The surface that the binder covered on its target, a GrpB family protein from Bacteroidota, ran from a histidine-bearing loop, across strands with exposed hydrophobic side chains, to a helical stretch rich in aspartate. The binder was a helical minibinder of 65 residues. All structures and binding effects described here were predicted by computation, and none was measured.

Target sequence: MIEIVAYNALWAKDFLQQKEKIQNALEGNALAVHHIGSTSVPHLAAKNIIDIQVTVAEFTNEIERGLNRIGYKRLHHILSDHRPQGYDHLSEKQLSKWFFISNEPAVNLHVRLQHSFNQRYALLCRDYLRAHPYAAKAYEEIKKQLAKHFQNDIDAYYDIKDPVFDVIMSGAELWSEKVGWKPQMAE

Starting binder sequence: EKFDLEEVEKFEGNPEELIEYLRKNLEYFDIEDLREILERFGDNEEVREVLEELIITYRDQLRSF

In silico complex, binder last:
């Protein structure tokens, strides 16, 4: 069952604790560690799962071993992000990722390549929603209604939520061009 | 690639052992594996909850940017 909970200010604190552990375990292999996803947007209700992005220069076994040492497990069948509609031209490398989970706290950890489309896209989504509270609120309401109306149908929830996200990101891309938005590698 | 459904049939009637097996081996299941196990063993509430949590994780990450 999918539960959407009120924004929890402890999510930012939990992220910072995990960031420190990740940086210590990966050292120079972690070029950046960012809080992403809905829990990174203040005042936005979300599932109680923290999304973290680790930016790397390349995928190596050293990265997997380091994350394993601090309690993250890699889901080996997950090798890429979804390709948004209108982006058929992107190479597979532009969408490649390694994906890890942990349970205490619940974390979805995405390892993505620097300069890749998907690494930029996740940060753009976060920054767009942070800057556009009405878009964030509409997205929140859609997720709440999906969870309410499809309580026991996980696929219905995601089959509908996922295209809504693509609609939001069409607006985010236009915004990024208008304001000259660029991802910050150091953060 | 594909897990062997026969491996999980050993746990029929033993939901706690099945849950332990799933958590120890979660790295190697794809979403279709999880759906097959859910169909077979999902009548047990604890097993259903673990499998649904894993399926949610798989689906959630597709657009988690």
């Amino acid at each position: 069952m999918i539960e959407i909970v009120a924004y929890n200010a402890l999510w930012a604190k939990d992220f910072l604790q995990q960031k420190e552990k990740i940086q210590n375990a990966l050292e120079g292999n972690a070029l950046a560690v960012h809080h992403i996803g809905s829990t990174s947007v203040p005042h936005l209700a979300a599932k109680n799962i923290i999304d973290i992005q680790v930016t790397v220069a390349e995928f190596t076994n050293e990265i997997e071993r380091g994350l394993n040492r601090i309690g993250y497990k890699r889901l080996h069948h997950i090798l890429s992000d979804h390709r948004p509609q209108g982006y058929d031209h992107l190479s597979e490398k532009q969408l490649s990722k390694w994906f890890f989970i942990s349970n205490e706290p619940a974390v979805n950890l995405h390892v993505r390549l620097q300069h890749s489309f998907n690494q930029r896209y996740a940060l753009l989504c976060r920054d767009y929603l942070r800057a556009h509270p009405y878009a964030a609120k509409a997205y929140e309401e859609i997720k709440k209604q999906l969870a309410k109306h499809f309580q026991n149908d996980i696929d219905a929830y995601y089959d509908i939520k996922d295209p809504v996200f693509d609609v939001i990101m069409s607006g985010a891309e236009l915004w990024s061009e208008k304001v000259g938005w660029k991802p910050q590698m150091a953060e | 690639e594909k897990f062997d459904l026969e491996e999980v049939e050993k746990f029929e009637g033993n939901p706690e052992e099945l849950i332990e097996y799933l958590r120890k081996n979660l790295e190697y299941f794809d979403i279709e594996d999880l759906r097959e196990i859910l169909e077979r063993f999902g009548d047990n509430e604890e097993v259903r909850e673990v499998l649904e949590e894993l399926i949610i994780t798989y689906r959630d990450q597709l657009r988690s940017f």

The end of the binder's second helix met the target's K73–H77 loop, while its fourth helix and tail lay along target residues including F99, I154, Y158 and F165. Each round mutated the best design so far.

## Round 1: R59N, Q61M and F65G

Binder R59 formed salt bridges with target D155, D159 and D162 and leaned on Y158. Binder Q61 touched target I78 and F99 and hydrogen-bonded to K97, while F65 rested on target F165. Relative to the starting design, R59N, Q61M and F65G made a much poorer predicted binder and were discarded.

N59 kept only the Y158 contact, M61 lost the side-chain bond to K97, and G65 left F165. Binder E27 also lost contact with target R74 and H76. The missing salt bridges were a plausible cost, but simultaneous mutations cannot be judged separately.

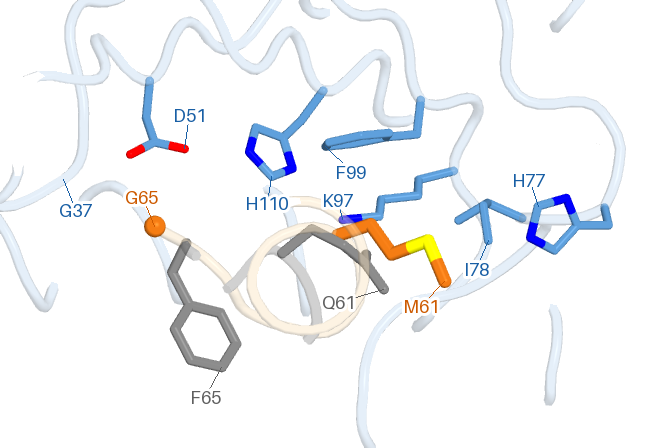
Q61M and F65G are shown near target G37, I78, K97 and F99, with old side chains in gray, new ones in orange and target residues in blue. These views use one predicted model apiece and draw its polar contacts as dashes; the description keeps to bonds found in a majority of the models.

## Round 2: Q61I

Binder Q61 lay against target I78 and F99, bonding to K97 through both backbone and side chain. Carrying Q61I, the binder was predicted to attach less firmly, so glutamine stayed.

Isoleucine retained the packing and the backbone bond but lost the side-chain bond. Elsewhere, binder F29 and Y58 gained contacts with target H77, while E27 let go of target R74 and H76. A side chain that branches close to the backbone may have fitted this helical position awkwardly.

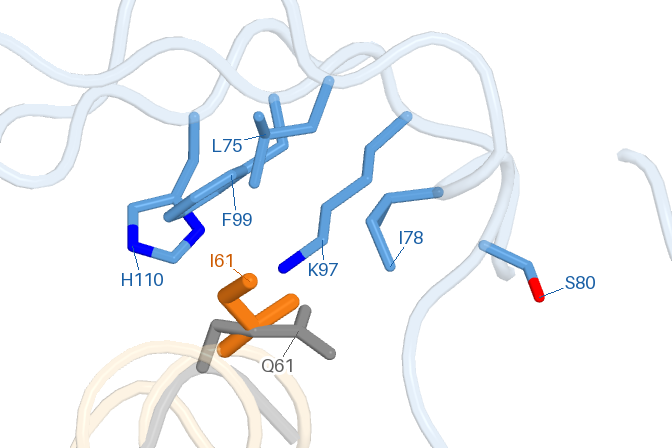
Q61I is shown among target I78, K97 and F99.

## Round 3: D30S

Binder D30, in the loop after the second helix, touched target H77. D30S was predicted to be beneficial for binding and was carried forward.

Serine touched the same histidine, so the contacts did not explain the gain. Removing a negative charge may have helped an acidic binder approach a partly acidic surface.

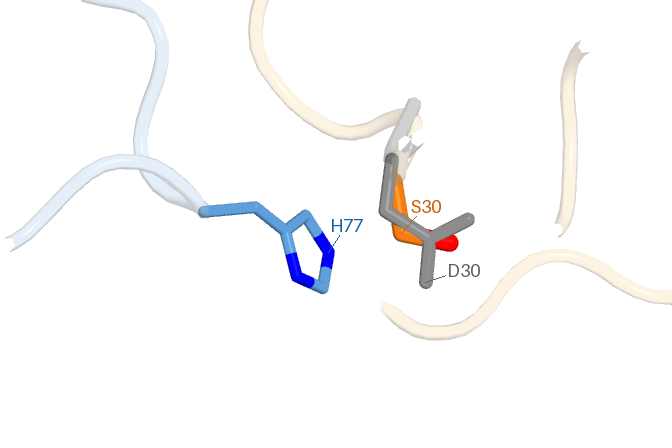
D30S is shown beside target H77.

## Round 4: L26K, Y28F and D60I

Binder L26 touched target K73, and Y28 lay on target H76 with a backbone bond to H77. Binder D60 formed a salt bridge with target K47 and a hydrogen bond with Y158. For the variant with L26K, Y28F and D60I, predicted binding deteriorated sharply, and it was dropped.

The binder could not be placed reliably on the target, leaving no new contacts to interpret. Isoleucine cannot make aspartate's polar interactions, which offered one possible cause.

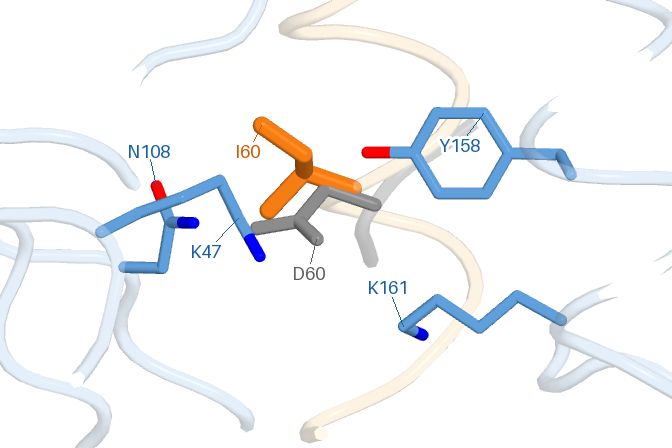
D60I is shown with target K47, N108, Y158 and K161.

## Round 5: Y28L, D60W and F65Y

Binder Y28 still lay on target H76, and D60 paired with target K47 and Y158. In the current model, binder F65 nestled among target G37, S38, C125, R126, L129 and F165. After Y28L, D60W and F65Y, computed binding was greatly reduced, and none was kept.

L28 only grazed target H77. W60 hydrogen-bonded to target D51 but gave up the K47 salt bridge and Y158 hydrogen bond, while Y65 added bonds to the target's backbone. New contacts need not repay lost ones, and the losses at positions 28 and 60 may have dominated.

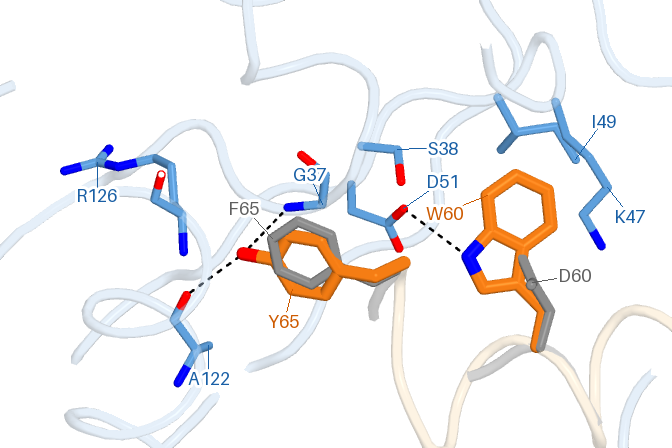
F65Y and D60W are shown near target G37, K47, D51, A122 and R126.

## Round 6: Q61A

Binder Q61 still sat against target I78 and F99, with its side chain bonded to K97. Following Q61A, the complex showed improved binding in the prediction, and the mutation joined D30S in the best design so far.

Alanine preserved the packing and the backbone bond to K97, and binder S64 gained contact with target I36. Glutamine's side-chain bond thus appeared dispensable. Since isoleucine had fared worse, the position probably suited a small residue that readily forms a helix.

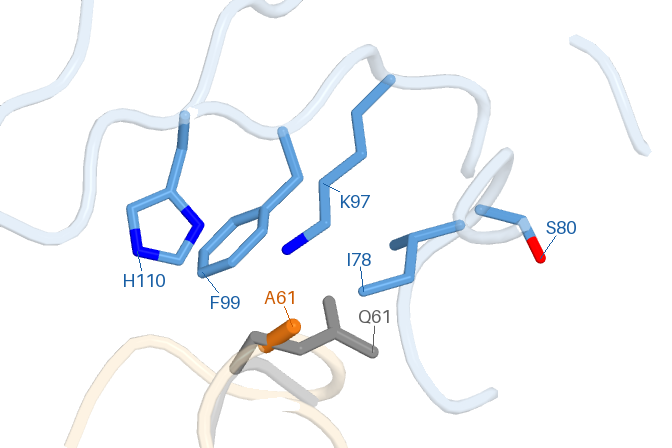
Q61A is shown with target I78, S80, K97 and F99.

## Round 7: Y58V

Binder Y58, on the fourth helix, pressed against target L75 and I78. Relative to the best design so far, Y58V made a far poorer predicted binder and was rejected.

Valine scarcely reached either residue, and binder E27 lost contact with target R74. The short, branched side chain probably could not span a gap that the ring had filled.

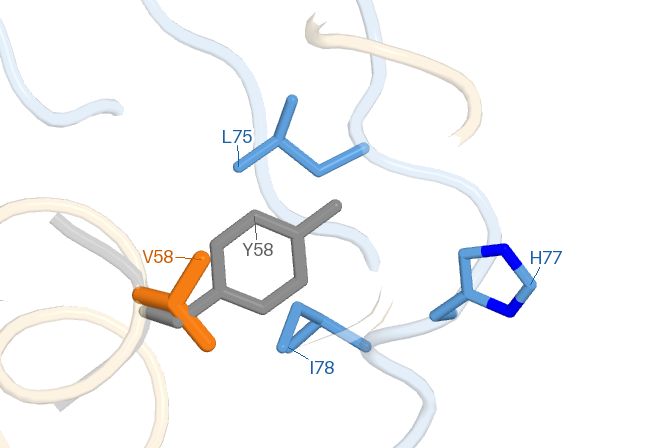
Y58V is shown facing target L75, H77 and I78.

## Round 8: L26I

Binder L26, on the second helix, only brushed target L75 and I101 in the current model. With L26I, the binder was expected to attach about as firmly as before, and leucine remained.

Isoleucine sat more snugly against both residues, suggesting that a little extra hydrophobic contact here was worth little.

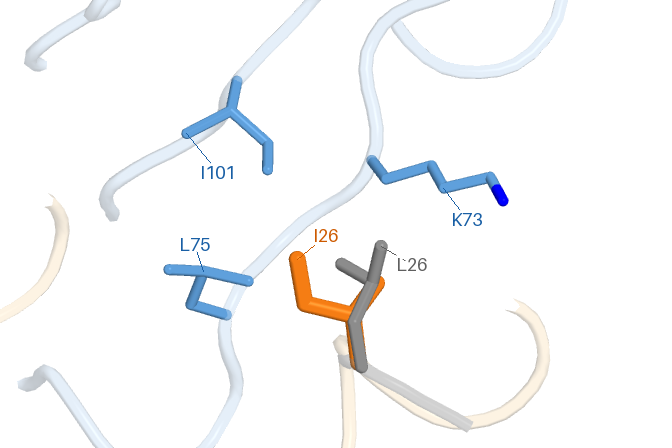
L26I is shown near target K73, L75 and I101.

## Round 9: L62T

Binder L62, at the end of the fourth helix, shared a backbone hydrogen bond with target H82. L62T was predicted to be roughly neutral for binding and was not adopted.

Threonine kept that bond, which needs no particular side chain. Some tail contacts disappeared without evident cost, including the salt bridge from binder R63 to target D166.

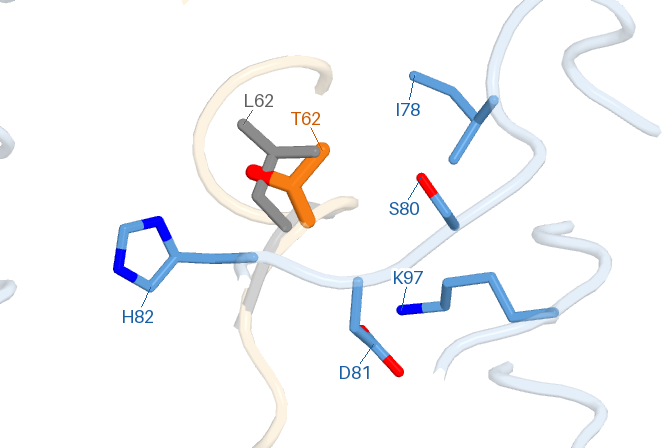
L62T is shown beside target S80, D81 and H82.

## Round 10: E27I, F29H and A61V

Binder E27 touched target K73 and R74 and bonded to the backbone of H76. Binder F29 skimmed target H77, and A61 sat against target I78 and F99. For the variant with E27I, F29H and A61V, modelled binding deteriorated greatly, and it was set aside.

I27 exchanged packing on K73 for packing on H76, while the other positions kept their contacts, so the contacts explained little. Valine branches as isoleucine does and may have repeated the problem of round 2, though it was not tested alone.

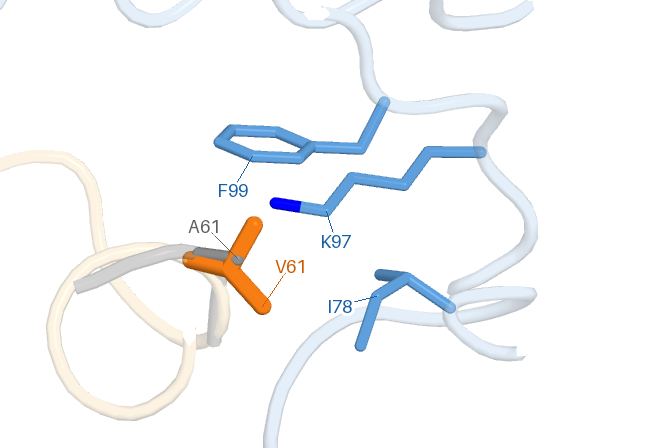
A61V is shown against target I78, K97 and F99.

## Round 11: Y58H, L62E and F65P

Binder Y58 touched target L75 and I78, L62 bonded to the backbone of target H82, and F65 contacted a broad target patch including G37, C125, Y139 and F165. After Y58H, L62E and F65P, predicted binding was improved, and all three were carried forward.

H58 retained L75, and E62 kept the backbone bond despite approaching the like charge of target D162. P65 settled against target Y121, C125 and F165. Binder L26, I56 and T57 gained contacts with target K73, Y158 and I101, respectively. Proline may have stiffened the tail and let the helix seat better, but no single mutation could be credited.

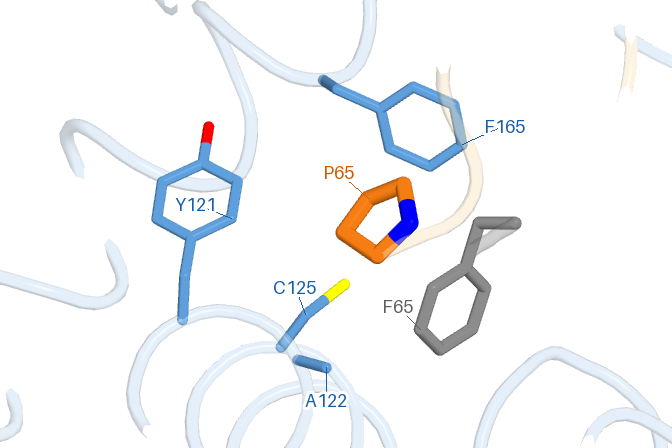
F65P is shown near target Y121, C125 and F165, with the old binder laid onto the new pose.

## Round 12: E27Q

Binder E27 lay along target K73 and R74, bonded to the backbones of R74 and H76, and sat near the target's negatively charged E64. Following E27Q, the complex showed essentially unchanged computed binding, so glutamate stayed.

Glutamine kept the loop contacts and removed the like-charge pairing, but binder L26 and T57 lost contact with target K73 and I101. Either the repulsion was mild or these losses offset its relief.

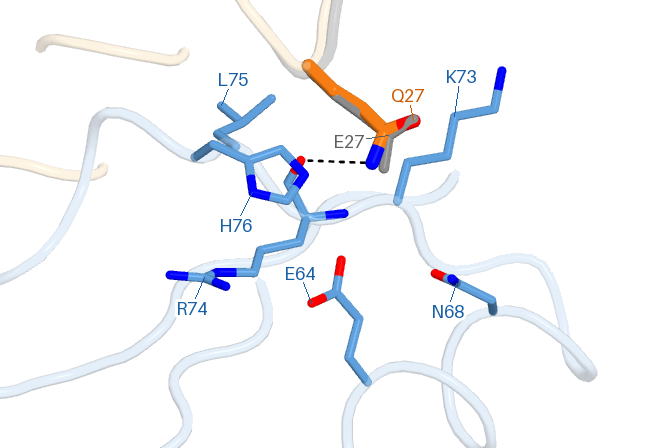
E27Q is shown with target E64, K73, R74 and H76.

## Round 13: E52R

Binder E52, on the fourth helix, rested on target I154. Relative to the best design so far, E52R made an approximately equivalent predicted binder and was not retained.

Arginine rested on I154 too. The contact probably relied on the carbon portion of the side chain, whatever charge lay at its tip.

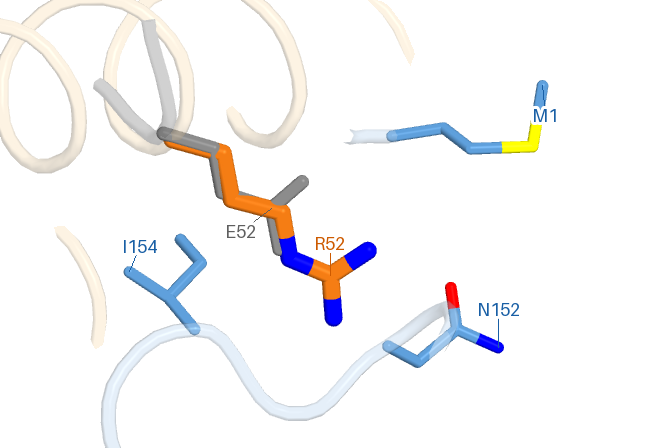
E52R is shown near target M1, N152 and I154.

## Round 14: Y28N, R35N and P65N

Binder Y28 lay on target H76, R35 reached from the third helix to form a salt bridge with target D155, and P65 touched target Y121, C125 and F165. Carrying Y28N, R35N and P65N, the binder was expected to attach less firmly, and the set was discarded.

N28 kept only its backbone bond to target H77, and N35 made no lasting contact. N65 held F165 and gained a backbone bond to target K161, but left Y121 and C125. Lost packing, the lost salt bridge or both could have been responsible.

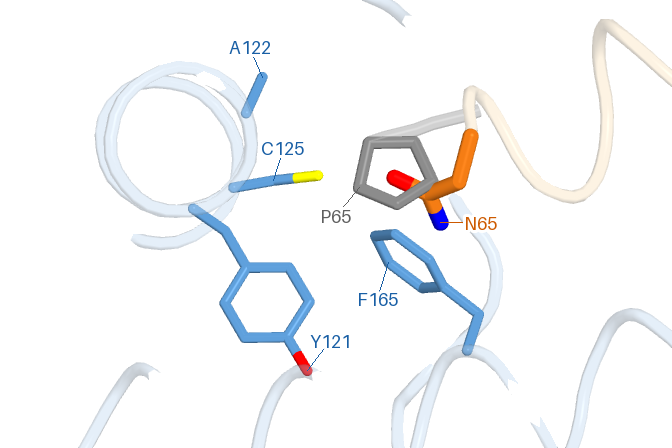
P65N is shown beside target Y121, A122, C125 and F165.

## Round 15: R59W

Binder R59 paired with target D155, D159 and D162 and lay against Y158. R59W was predicted to be detrimental to binding, so arginine remained.

Tryptophan touched D155 and Y158 and hydrogen-bonded to D155, but could form no salt bridges. This single mutation supported what round 1 had suggested: the aspartate cluster probably favored a positive partner.

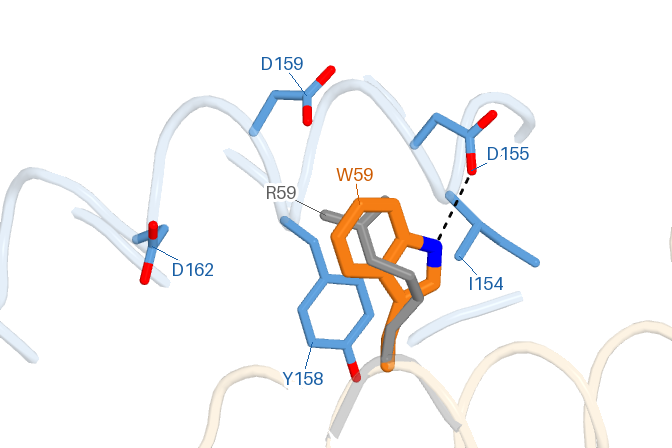
R59W is shown facing target D155, Y158, D159 and D162.

## Round 16: E1M, R35M and I55T

Binder E1 made glancing contact with target H77, R35 paired with target D155, and I55 leaned on target I154. For the variant with E1M, R35M and I55T, predicted binding deteriorated, and it was dropped.

Neither methionine engaged the target consistently, while T55 still touched I154. As in round 14, losing the R35 salt bridge was a candidate cause, although the smaller, more polar threonine may also have contributed.

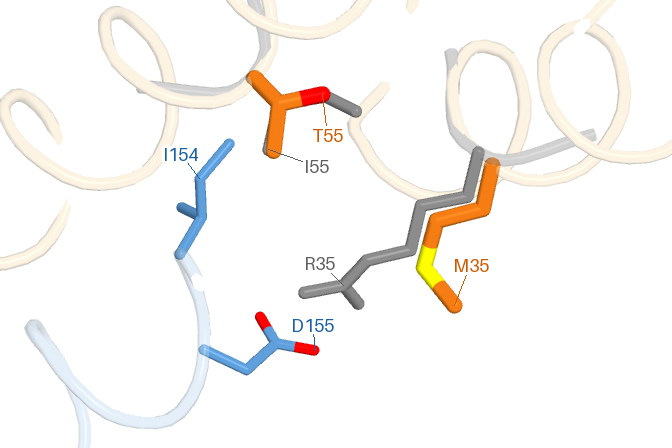
I55T and R35M are shown with target I154 and D155.

## Round 17: E52D

Binder E52 still rested on target I154. After E52D, computed binding was about the same, and glutamate was kept.

The shorter aspartate also reached I154. Together with round 13, this suggested a position tolerant of changes in both length and charge.

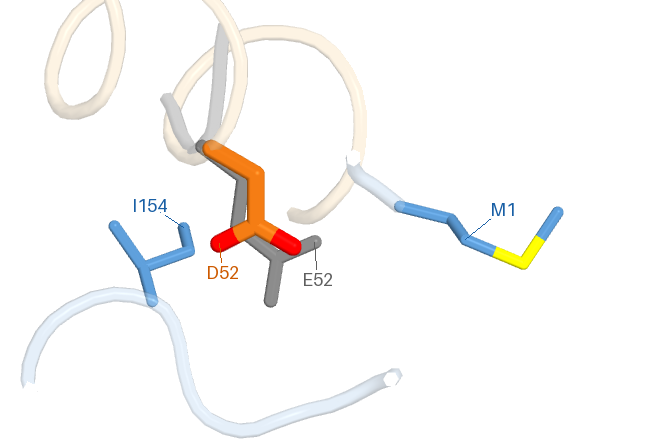
E52D is shown near target M1 and I154.

## The resulting design and its interface

The best design overall came from round 11 and carried D30S, Y58H, Q61A, L62E and F65P. It was predicted to bind far better than the starting design, and its interface was modelled with confidence.

Final binder sequence: EKFDLEEVEKFEGNPEELIEYLRKNLEYFSIEDLREILERFGDNEEVREVLEELIITHRDAERSP

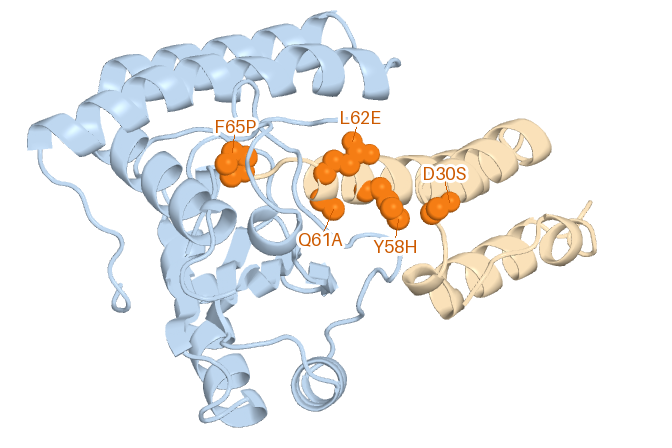
The final complex is shown with the target in pale blue, the binder in pale orange and the side chains that differ from the start as orange spheres.

The predictions favored an interface built around the binder's fourth helix. It carried arginine at position 59 facing the target's aspartates, a small alanine at 61 against target I78 and F99, and a ring at 58 that reached target L75. Evidence from combined mutations, which was less certain, favored aspartate at binder position 60 for target K47, arginine at 35 for target D155, and tyrosine at 28 for target H76.

Beyond these positions, serine was preferred to aspartate at binder position 30, and proline at 65 was favored in company with H58 and E62. Binder positions 26, 27, 52 and 62 tolerated the single mutations tried. The predictions argued against removing the charges at 35, 59 and 60, shortening 58 to valine, or placing a side chain that branches near the backbone at 61.